The target was Immunity protein 10 from Paracoccaceae: MADIEIRAQAFWTDTEDGTIAVGFASSEDPDDGYVLFEGTAGAPVKTVYVEVSDEIFGSDDAIEAVAFTDTGFTLTLTPRAASKFGMVREVEVHVAPDDAGGAAALVALKSLLG

The starting binder was an antibody Fv: VH: QITLKESGPTLVKPTQTLTLTCTVSGFRLMFFPIHWIRQPPGKALEWLGVIRKKGDAIYNAAFMSRLTITKDNSKNQVVLTMNNMDPVDTATYYCARFTHQLKAFKYWGQGTLVTVSS VL: DIQMTQSPSSLSASVGDRVTITCKASQDIDDYLAWYQQKPGKAPKLLIYDATSRLTGVPDRFSGSGYGTDFTFTISSLQPEDIATYFCQQTDELPFTFGQGTKLEIK

Structure prediction before any mutation:
């Protein structure tokens, strides 16, 4: 059972010179929940910055695992990050299969996490 | 391509209010904080403040009594307003985007020189 | 606020010389330090982040070192295109603060 569930309706991807920022949000209003990943392709996963639903809930070295599915992914935060993020351990993100922006965001995330 | 561009008046008289607009492209403003930084001629850069995703701002205490930063996500614009300008406020004003993974400013606008004189 | 003290204020060197610039923080900032290059009339350009890491595309003659309060920026063999002002920035806490800069000139 995930601590946060995001049925993503808004996406952003931004890639320049190997730097990737990718986000998944419930709506165009950040207050409705989102997850953001920011890092450099090919760099260690521990260097990736993760932010969950509020700018104060952000950290690098926060990813224990990301499990991709046909319809999105589940982010498991490290115990340290979970404590820092208000006892959030698992974030489940759902992406509609026919959403082109969502598909592009998933590709970008896979590229970042490599 | 990520770009930021500052626009506004280049000459302001003492006591007047400065309004500068930062127009961004290549990313979604609603999900990226934007910072304002200025550089007086021949001097160090000074951090002025940041407008956060939610539309609230954090200001450098040295400027907070005169400084307002707002944004309009639909127009990709961030607006800096500084009241009661003085000749010591003559500077090049930049907007910039912080890259958290780098813990640094990778993306800067070209800057706009604002001169405060009679 | 964290004070960043940079030295020297200006430096004159010949092509091929090794150039060293220092930056001192008024408190421990771990490796939360960036180095920028700024040419006249241009925005700052990020060269070094996390005190020692070169941004992609930055020539390997540029390097940084240090941790805590004392930081060094080095150009191993000065080139004509390196004429610029260089400055550090602490990125540990708001307000972000910058060194006053080192103006580098070629003899």
């Amino acid at each position: 059972m995930a601590d946060i569930e995001i049925r993503a309706q808004a996406f952003w991807t931004d890639t320049e010179d190997g730097t990737i920022a990718v986000g998944f949000a419930s709506s165009e209003d950040p207050d409705d929940g989102y997850v953001l990943f920011e890092g450099t392709a090919g760099a260690p996963v521990k260097t990736v910055y993760v932010e969950v639903s509020d700018e104060i809930f952000g950290s690098d070295d926060a990813i224990e695992a990301v499990a991709f599915t046909d319809t999105g992914f589940t982010l498991t935060l490290t115990p340290r990050a979970a404590s820092k993020f208000g006892m959030v351990r698992e974030v489940e993100v759902h992406v509609a299969p026919d959403d082109a922006g969502g598909a592009a965001a998933l590709v970008a995330l896979k590229s970042l996490l490599g | 391509q990520i770009t930021l561009k500052e626009s506004g008046p280049t000459l302001v008289k003492p006591t007047q209010t400065l309004t500068l607009t930062c127009t961004v492209s290549g990313f979604r403003l609603m999900f990226f904080p934007i910072h304002w930084i200025r550089q007086p001629p021949g001097k160090a850069l000074e951090w002025l403040g940041v407008i956060r995703k939610k539309g609230d701002a954090i200001y450098n205490a040295a400027f907070m009594s005169r400084l307002t930063i707002t944004k309009d996500n639909s127009k990709n614009q961030v607006v800096l307003t500084m009241n009661n300008m003085d000749p010591v406020d003559t500077a090049t004003y930049y907007c910039a985007r912080f890259t958290h993974q780098l813990k640094a400013f990778k993306y800067w606008g070209q800057g706009t020189l604002v001169t405060v004189s009679s | 606020d964290i004070q960043m003290t940079q030295s020297p204020s200006s430096l004159s060197a010949s092509v091929g010389d090794r150039v060293t610039i220092t930056c001192k923080a008024s408190q421990d900032i771990d490796d939360y330090l960036a180095w920028y290059q700024q040419k006249p009339g241009k925005a700052p350009k990020l060269l070094i982040y996390d005190a020692t890491s070169r941004l992609t595309g930055v020539p390997d003659r540029f390097s940084g070192s240090g941790y805590g309060t004392d930081f060094t920026f080095t150009i191993s063999s000065l080139q004509p295109e390196d004429i610029a002002t260089y400055f550090c920035q602490q990125t540990d806490e708001l307000p972000f603060t910058f060194g006053q800069g080192t103006k580098l000139e070629i003899k």

The site was a set of strands and flanking loops rich in acidic residues, including target Asp14, Glu38, Glu51 and Glu55, with a hydrophobic patch around Trp12, Ala25 and Tyr34. The antibody met it mainly through its heavy-chain loops. Antibody numbering here is sequential along each chain.

Structures and outcomes were computed rather than measured, with each change judged by how a prediction rated the interface. Every step was made on, and compared with, the best design so far, called the template.

## Step 1: Lys53 and Lys103

Valine went in place of heavy-chain Lys53 and histidine in place of Lys103. These lysines had formed salt bridges with target Glu51 and Asp60, respectively. The predicted effect was negative. Val53 lay against target Pro30, Tyr34 and Glu55, while His103 hardly reached Asp60. Lost charge pairing may have mattered, though neither change was isolated.

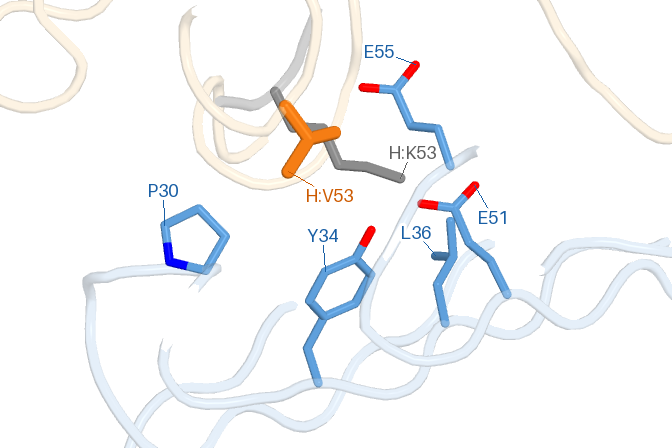
Valine (orange) in place of heavy-chain Lys53 (gray), with target Tyr34, Glu51 and Glu55 in blue. In every panel, a dashed line is a polar contact in that particular model; some don't hold up in repeat predictions, and the text doesn't count them.

## Step 2: Phe31 and Arg97

The heavy chain took arginine in place of Phe31 in CDR-H1 and glycine in place of Arg97 in CDR-H3. Phe31 had rested on target Trp12, Ala25 and Tyr34, and Arg97 had paired with target Asp14. This was predicted to be very harmful. No reliable pose emerged, but giving up both a hydrophobic contact and a salt bridge was a plausible cause.

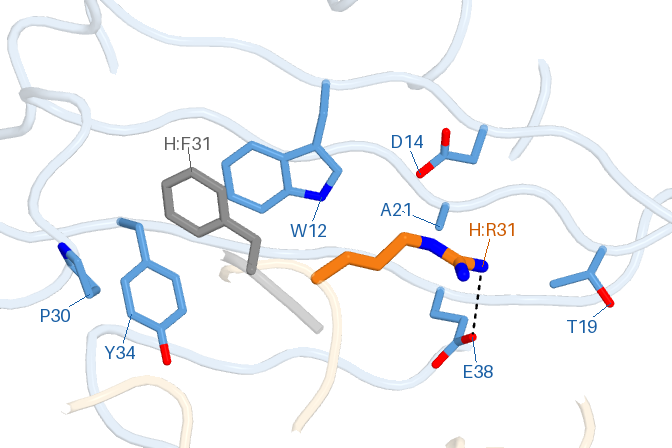
Arginine in place of heavy-chain Phe31, with target Trp12, Pro30 and Tyr34.

## Step 3: Phe32

Tyrosine in place of heavy-chain Phe32 added a hydroxyl to a ring that touched target Trp12 and Ala21. The change was predicted to be harmful. Tyr32 hydrogen-bonded to Trp12 but lost Ala21, suggesting that the spot suited a purely nonpolar ring.

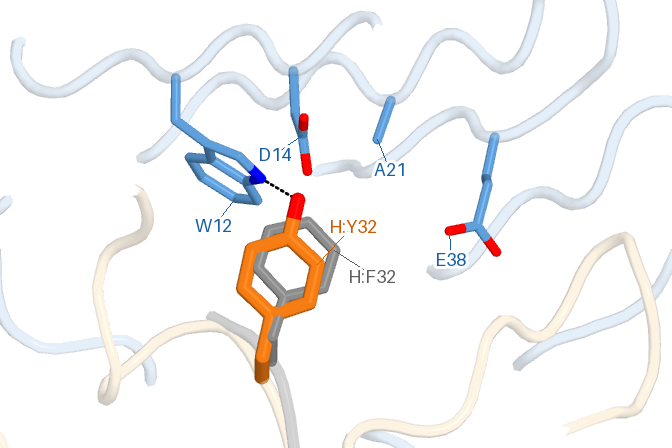
Tyrosine in place of heavy-chain Phe32, with target Trp12 and Ala21.

## Step 4: Phe27, Met30 and Lys53

This step put asparagine in place of heavy-chain Phe27, lysine in place of Met30 and histidine in place of Lys53. On the target, Phe27 had grazed Asp14, Met30 had touched Glu28, and Lys53 had engaged Glu51 and Glu55. Together they had a negative predicted effect. The pose was too uncertain for contacts to explain why.

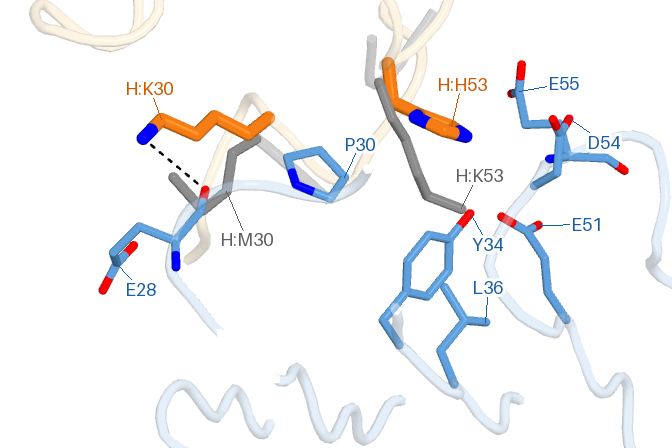
Histidine in place of heavy-chain Lys53 and lysine in place of Met30, with target Glu28, Glu51 and Glu55.

## Step 5: Met30

Proline was tried in place of heavy-chain Met30, which had leaned on target Glu28. The predicted effect was strongly positive, and this design became the template. The new proline sat against the target's own Pro30, while heavy-chain Arg28 gained packing with target Phe11, and Phe31 with target Glu28. Proline restricts the backbone, so it may have held CDR-H1 in a shape that fitted the patch.

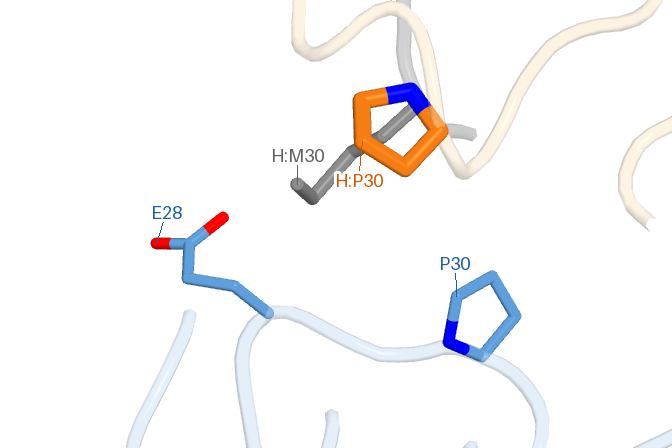
Proline in place of heavy-chain Met30, with target Glu28 and Pro30.

## Step 6: Arg28 and Gln101

Methionine went in place of heavy-chain Arg28 and asparagine in place of Gln101. Arg28 had contacted target Phe11 and Trp12 and paired with Glu28; Gln101 had met target Glu38, Gly39 and Thr40. The pair was predicted to be helpful, and both were carried forward.

Met28 lay against Trp12 and Glu28, Asn101 kept the hydrogen bond to Thr40, and heavy-chain His100 gained packing and a hydrogen bond with Glu38. The shorter amide perhaps let CDR-H3 settle closer, though either change could have supplied the gain.

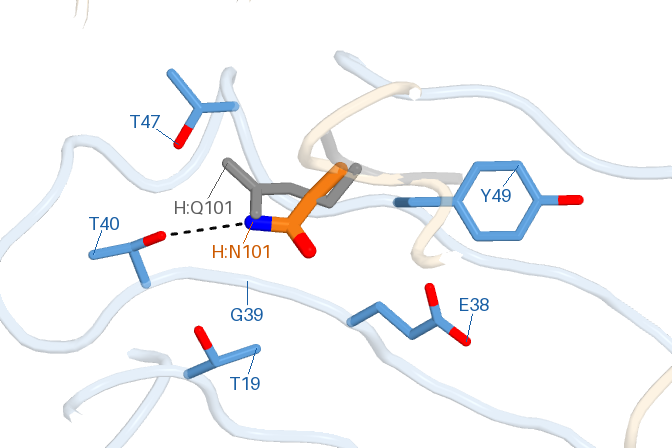
Asparagine in place of heavy-chain Gln101, with target Glu38, Gly39 and Thr40.

## Step 7: Phe31 and Arg97

Next came isoleucine in place of heavy-chain Phe31, on the hydrophobic patch, and asparagine in place of Arg97, the partner of target Asp14. The predicted effect was strongly negative. Ile31 missed target Ala25 and Glu28, Asn97 found no steady partner, and heavy-chain Met28 and Phe32 both lost target Trp12. Looser CDR-H1 packing and the missing salt bridge were both plausible costs.

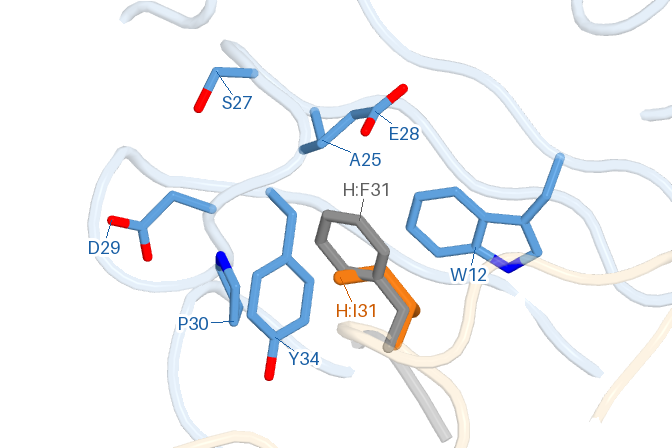
Isoleucine in place of heavy-chain Phe31, with target Trp12, Ala25 and Tyr34.

## Step 8: Phe31, Arg52 and Thr99

The heavy chain received glutamate in place of Phe31, isoleucine in place of Arg52 and glutamine in place of Thr99. Phe31 had covered the patch, Arg52 had touched target Glu55, and Thr99 had skimmed target Thr19 and Glu38. The combination was predicted to be very harmful. Ile52 and Gln99 packed against their predecessors' neighbours, but Glu31 retained only target Trp12. A carboxylate probably suited this nonpolar patch and its acidic surroundings poorly.

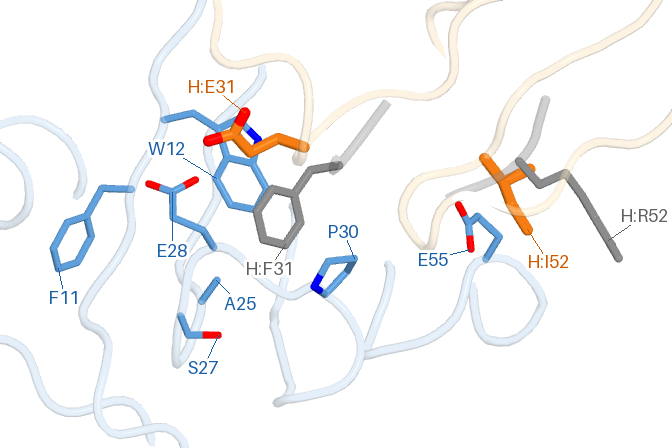
Glutamate in place of heavy-chain Phe31 and isoleucine in place of Arg52, with target Trp12, Glu28 and Glu55.

## Step 9: Phe31 and Tyr107

Leucine in place of heavy-chain Phe31, the ring on the patch, came with arginine in place of Tyr107, which had brushed target Glu16. Their predicted effect was strongly negative. Leucine may have been a poor substitute for a flat ring, but without a dependable pose the cause remained open.

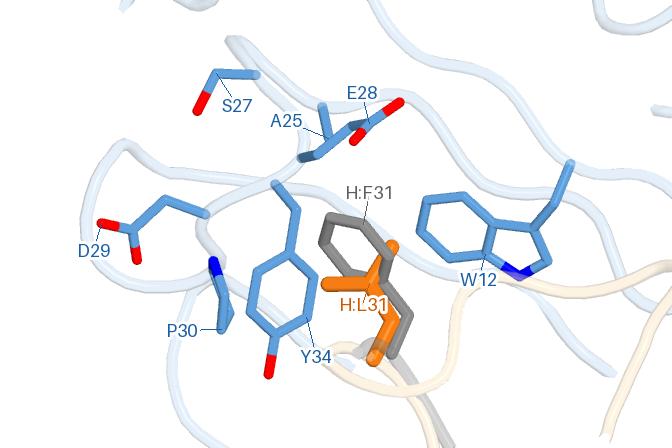
Leucine in place of heavy-chain Phe31, with target Trp12, Ala25 and Tyr34.

## Step 10: Pro33 and Arg97

Asparagine went in place of both heavy-chain Pro33, which scarcely met target Glu55, and Arg97, which paired with target Asp14. This was predicted to be harmful. Asn33 hydrogen-bonded to Glu55, but Asn97 made no lasting contact, and heavy-chain His100 lost packing and a hydrogen bond with target Glu38. The new bonds apparently did not repay those losses.

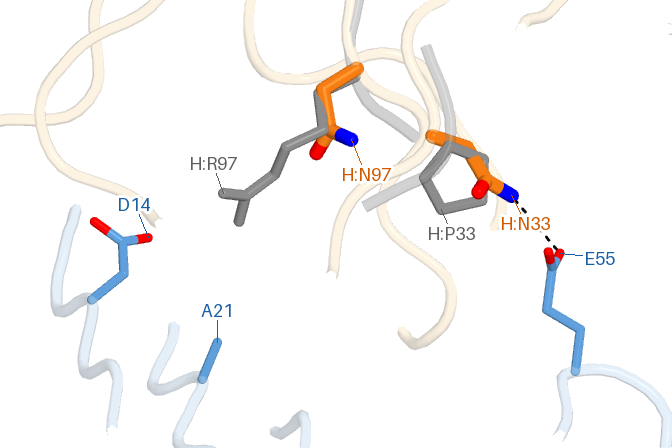
Asparagine in place of heavy-chain Pro33 and Arg97, with target Asp14 and Glu55.

## Step 11: Arg52 and Asn101

This step put glycine in place of heavy-chain Arg52, beside target Glu55, and histidine in place of Asn101, against target Glu38, Gly39 and Thr40. The predicted effect was negative. His101 added contacts, including target Thr19, but heavy-chain His100 lost some of its hold on Glu38. Gly52 hardly touched Glu55, and heavy-chain Asp56 now sat near that like charge. Either disturbance could have contributed.

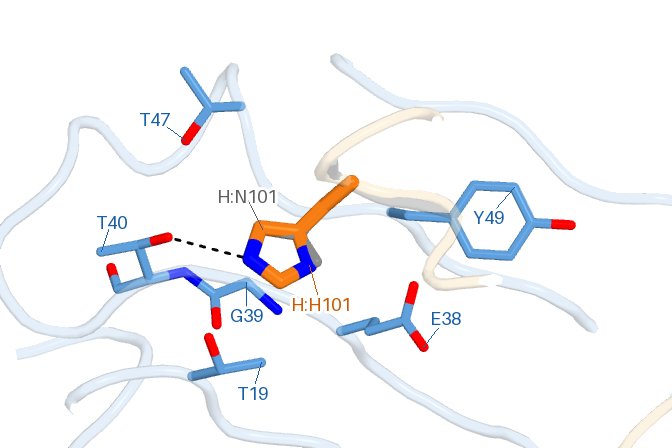
Histidine in place of heavy-chain Asn101, with target Thr19, Glu38 and Thr40.

## Step 12: Asn101

Histidine in place of heavy-chain Asn101, the hydrogen-bond partner of target Thr40, was then tried alone. It was predicted to be harmful. His101 kept that bond and reached target Thr19, but heavy-chain His100 again lost contacts with target Glu38, and Lys106 lost packing with Thr19. The larger ring seemed to gain contacts at its neighbours' expense.

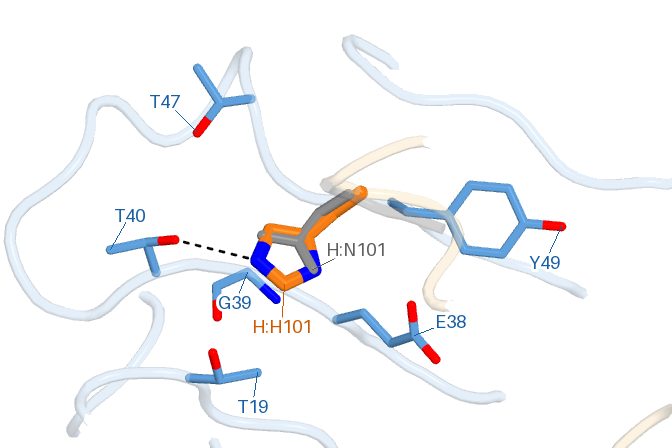
Histidine in place of heavy-chain Asn101, with target Glu38, Gly39 and Thr40.

## Step 13: Phe31 and Arg52

Arginine went in place of heavy-chain Phe31, on the patch, and lysine in place of Arg52, against target Glu55. The pair was predicted to be very harmful. Lys52 preserved its contact, whereas Arg31 kept only target Trp12 and added a hydrogen bond to the backbone of target Ser27. Lost aromatic packing looked the likelier cause.

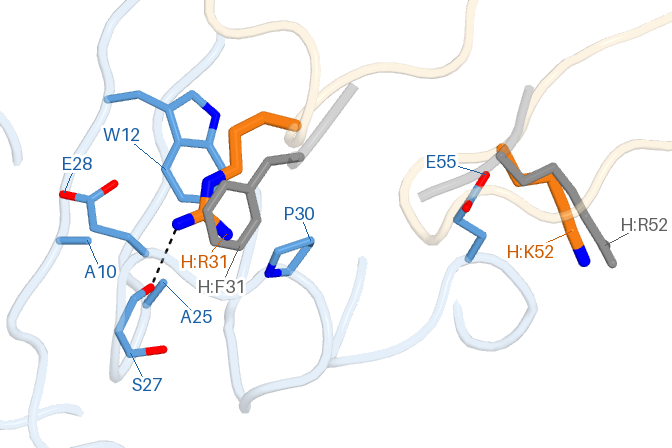
Arginine in place of heavy-chain Phe31 and lysine in place of Arg52, with target Trp12, Ser27 and Glu55.

## Step 14: Arg52

Asparagine in place of heavy-chain Arg52 shortened a CDR-H2 side chain that had rested on target Glu55. The change was predicted to be harmless but brought no gain, so the template stayed. Asn52 only grazed Glu55, implying that this contact contributed little.

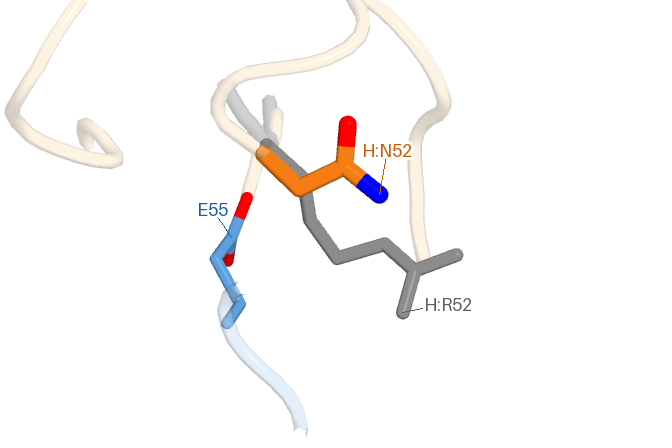
Asparagine in place of heavy-chain Arg52, with target Glu55.

## Step 15: Phe31, Lys53 and Lys54

The heavy chain took tyrosine in place of Phe31, glutamate in place of Lys53 and asparagine in place of Lys54. The ring had covered the patch, and the lysines had paired with target Glu51 and Asp54, respectively. Overall, the predicted effect was negative. Tyr31 kept most of the packing, but both salt bridges disappeared and Glu53 sat near target Glu51 and Glu55. Charge repulsion probably contributed.

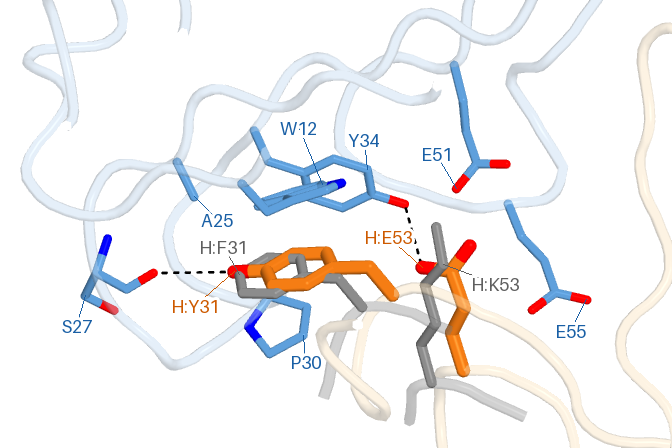
Tyrosine in place of heavy-chain Phe31 and glutamate in place of Lys53, with target Trp12, Glu51 and Glu55.

## Step 16: Lys53

Asparagine was tried in place of heavy-chain Lys53, which had bonded to target Tyr34, Glu51 and Glu55. The predicted effect was neutral, and the template was unchanged. Asn53 lost the first two partners but kept its backbone hydrogen bond to Glu55 and added another there. The salt bridge from this position appeared dispensable.

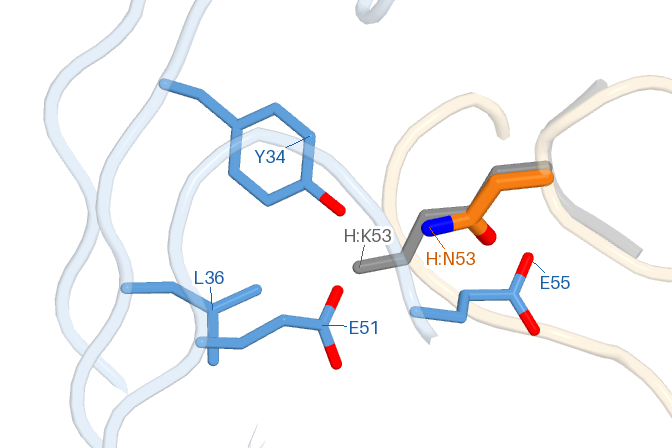
Asparagine in place of heavy-chain Lys53, with target Tyr34, Glu51 and Glu55.

## Step 17: Lys53, Thr99 and His100

Alanine went in place of heavy-chain Lys53, valine in place of Thr99 and lysine in place of His100. On the target, Lys53 had engaged Tyr34, Glu51 and Glu55, Thr99 had skimmed Thr19 and Glu38, and His100 had touched Glu38 and Tyr49. The set was predicted to be helpful and became the template.

Ala53 kept the backbone bond to Glu55, and Val99 still made little contact. Lys100 took over the salt bridge to Glu51, while heavy-chain Arg97 gained one with Glu38. Positive charge may have been better placed in CDR-H3, although no change was tested alone.

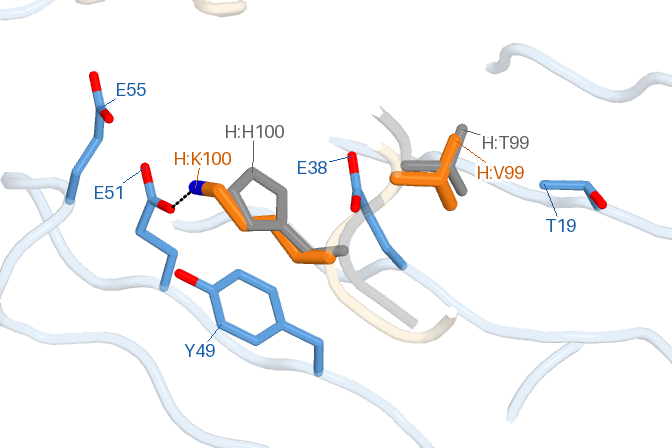
Lysine in place of heavy-chain His100 and valine in place of Thr99, with target Glu38, Tyr49 and Glu51.

## What the predictions favored

The design from step 17 was the best overall, predicted to be far better than the start: VH: QITLKESGPTLVKPTQTLTLTCTVSGFMLPFFPIHWIRQPPGKALEWLGVIRAKGDAIYNAAFMSRLTITKDNSKNQVVLTMNNMDPVDTATYYCARFVKNLKAFKYWGQGTLVTVSS VL: DIQMTQSPSSLSASVGDRVTITCKASQDIDDYLAWYQQKPGKAPKLLIYDATSRLTGVPDRFSGSGYGTDFTFTISSLQPEDIATYFCQQTDELPFTFGQGTKLEIK

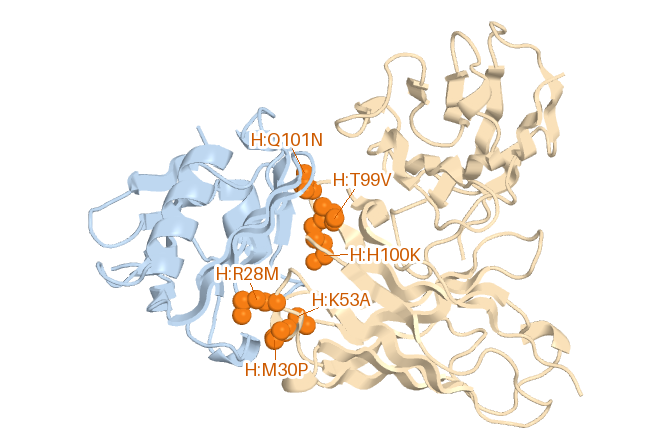
The whole final complex, with the target pale blue, the binder pale orange and side chains that differ from the start as orange spheres.

The retained changes were heavy-chain Met28, Pro30, Ala53, Val99, Lys100 and Asn101; only the proline's benefit was shown in isolation. The light chain contributed little beyond Thr56 against target Asp17.

The predictions favored a hydrophobic CDR-H1 on the patch around target Trp12, with proline at heavy-chain position 30 and phenylalanines at 31 and 32. Around it they favored positive charges facing the target's acids: heavy-chain Arg97 with Asp14 and Glu38, Lys100 with Glu51, Lys103 with Asp60, and Lys54 with Asp31 and Asp54. A compact amide suited heavy-chain position 101, while 52 and 53 each tolerated asparagine.

The clearest things to avoid were tyrosine at heavy-chain position 32 and histidine at 101, and probably also acidic side chains facing the site. Every design that replaced heavy-chain Phe31 or Arg97 fared worse, so the predictions favored keeping both, although those replacements always came with other changes.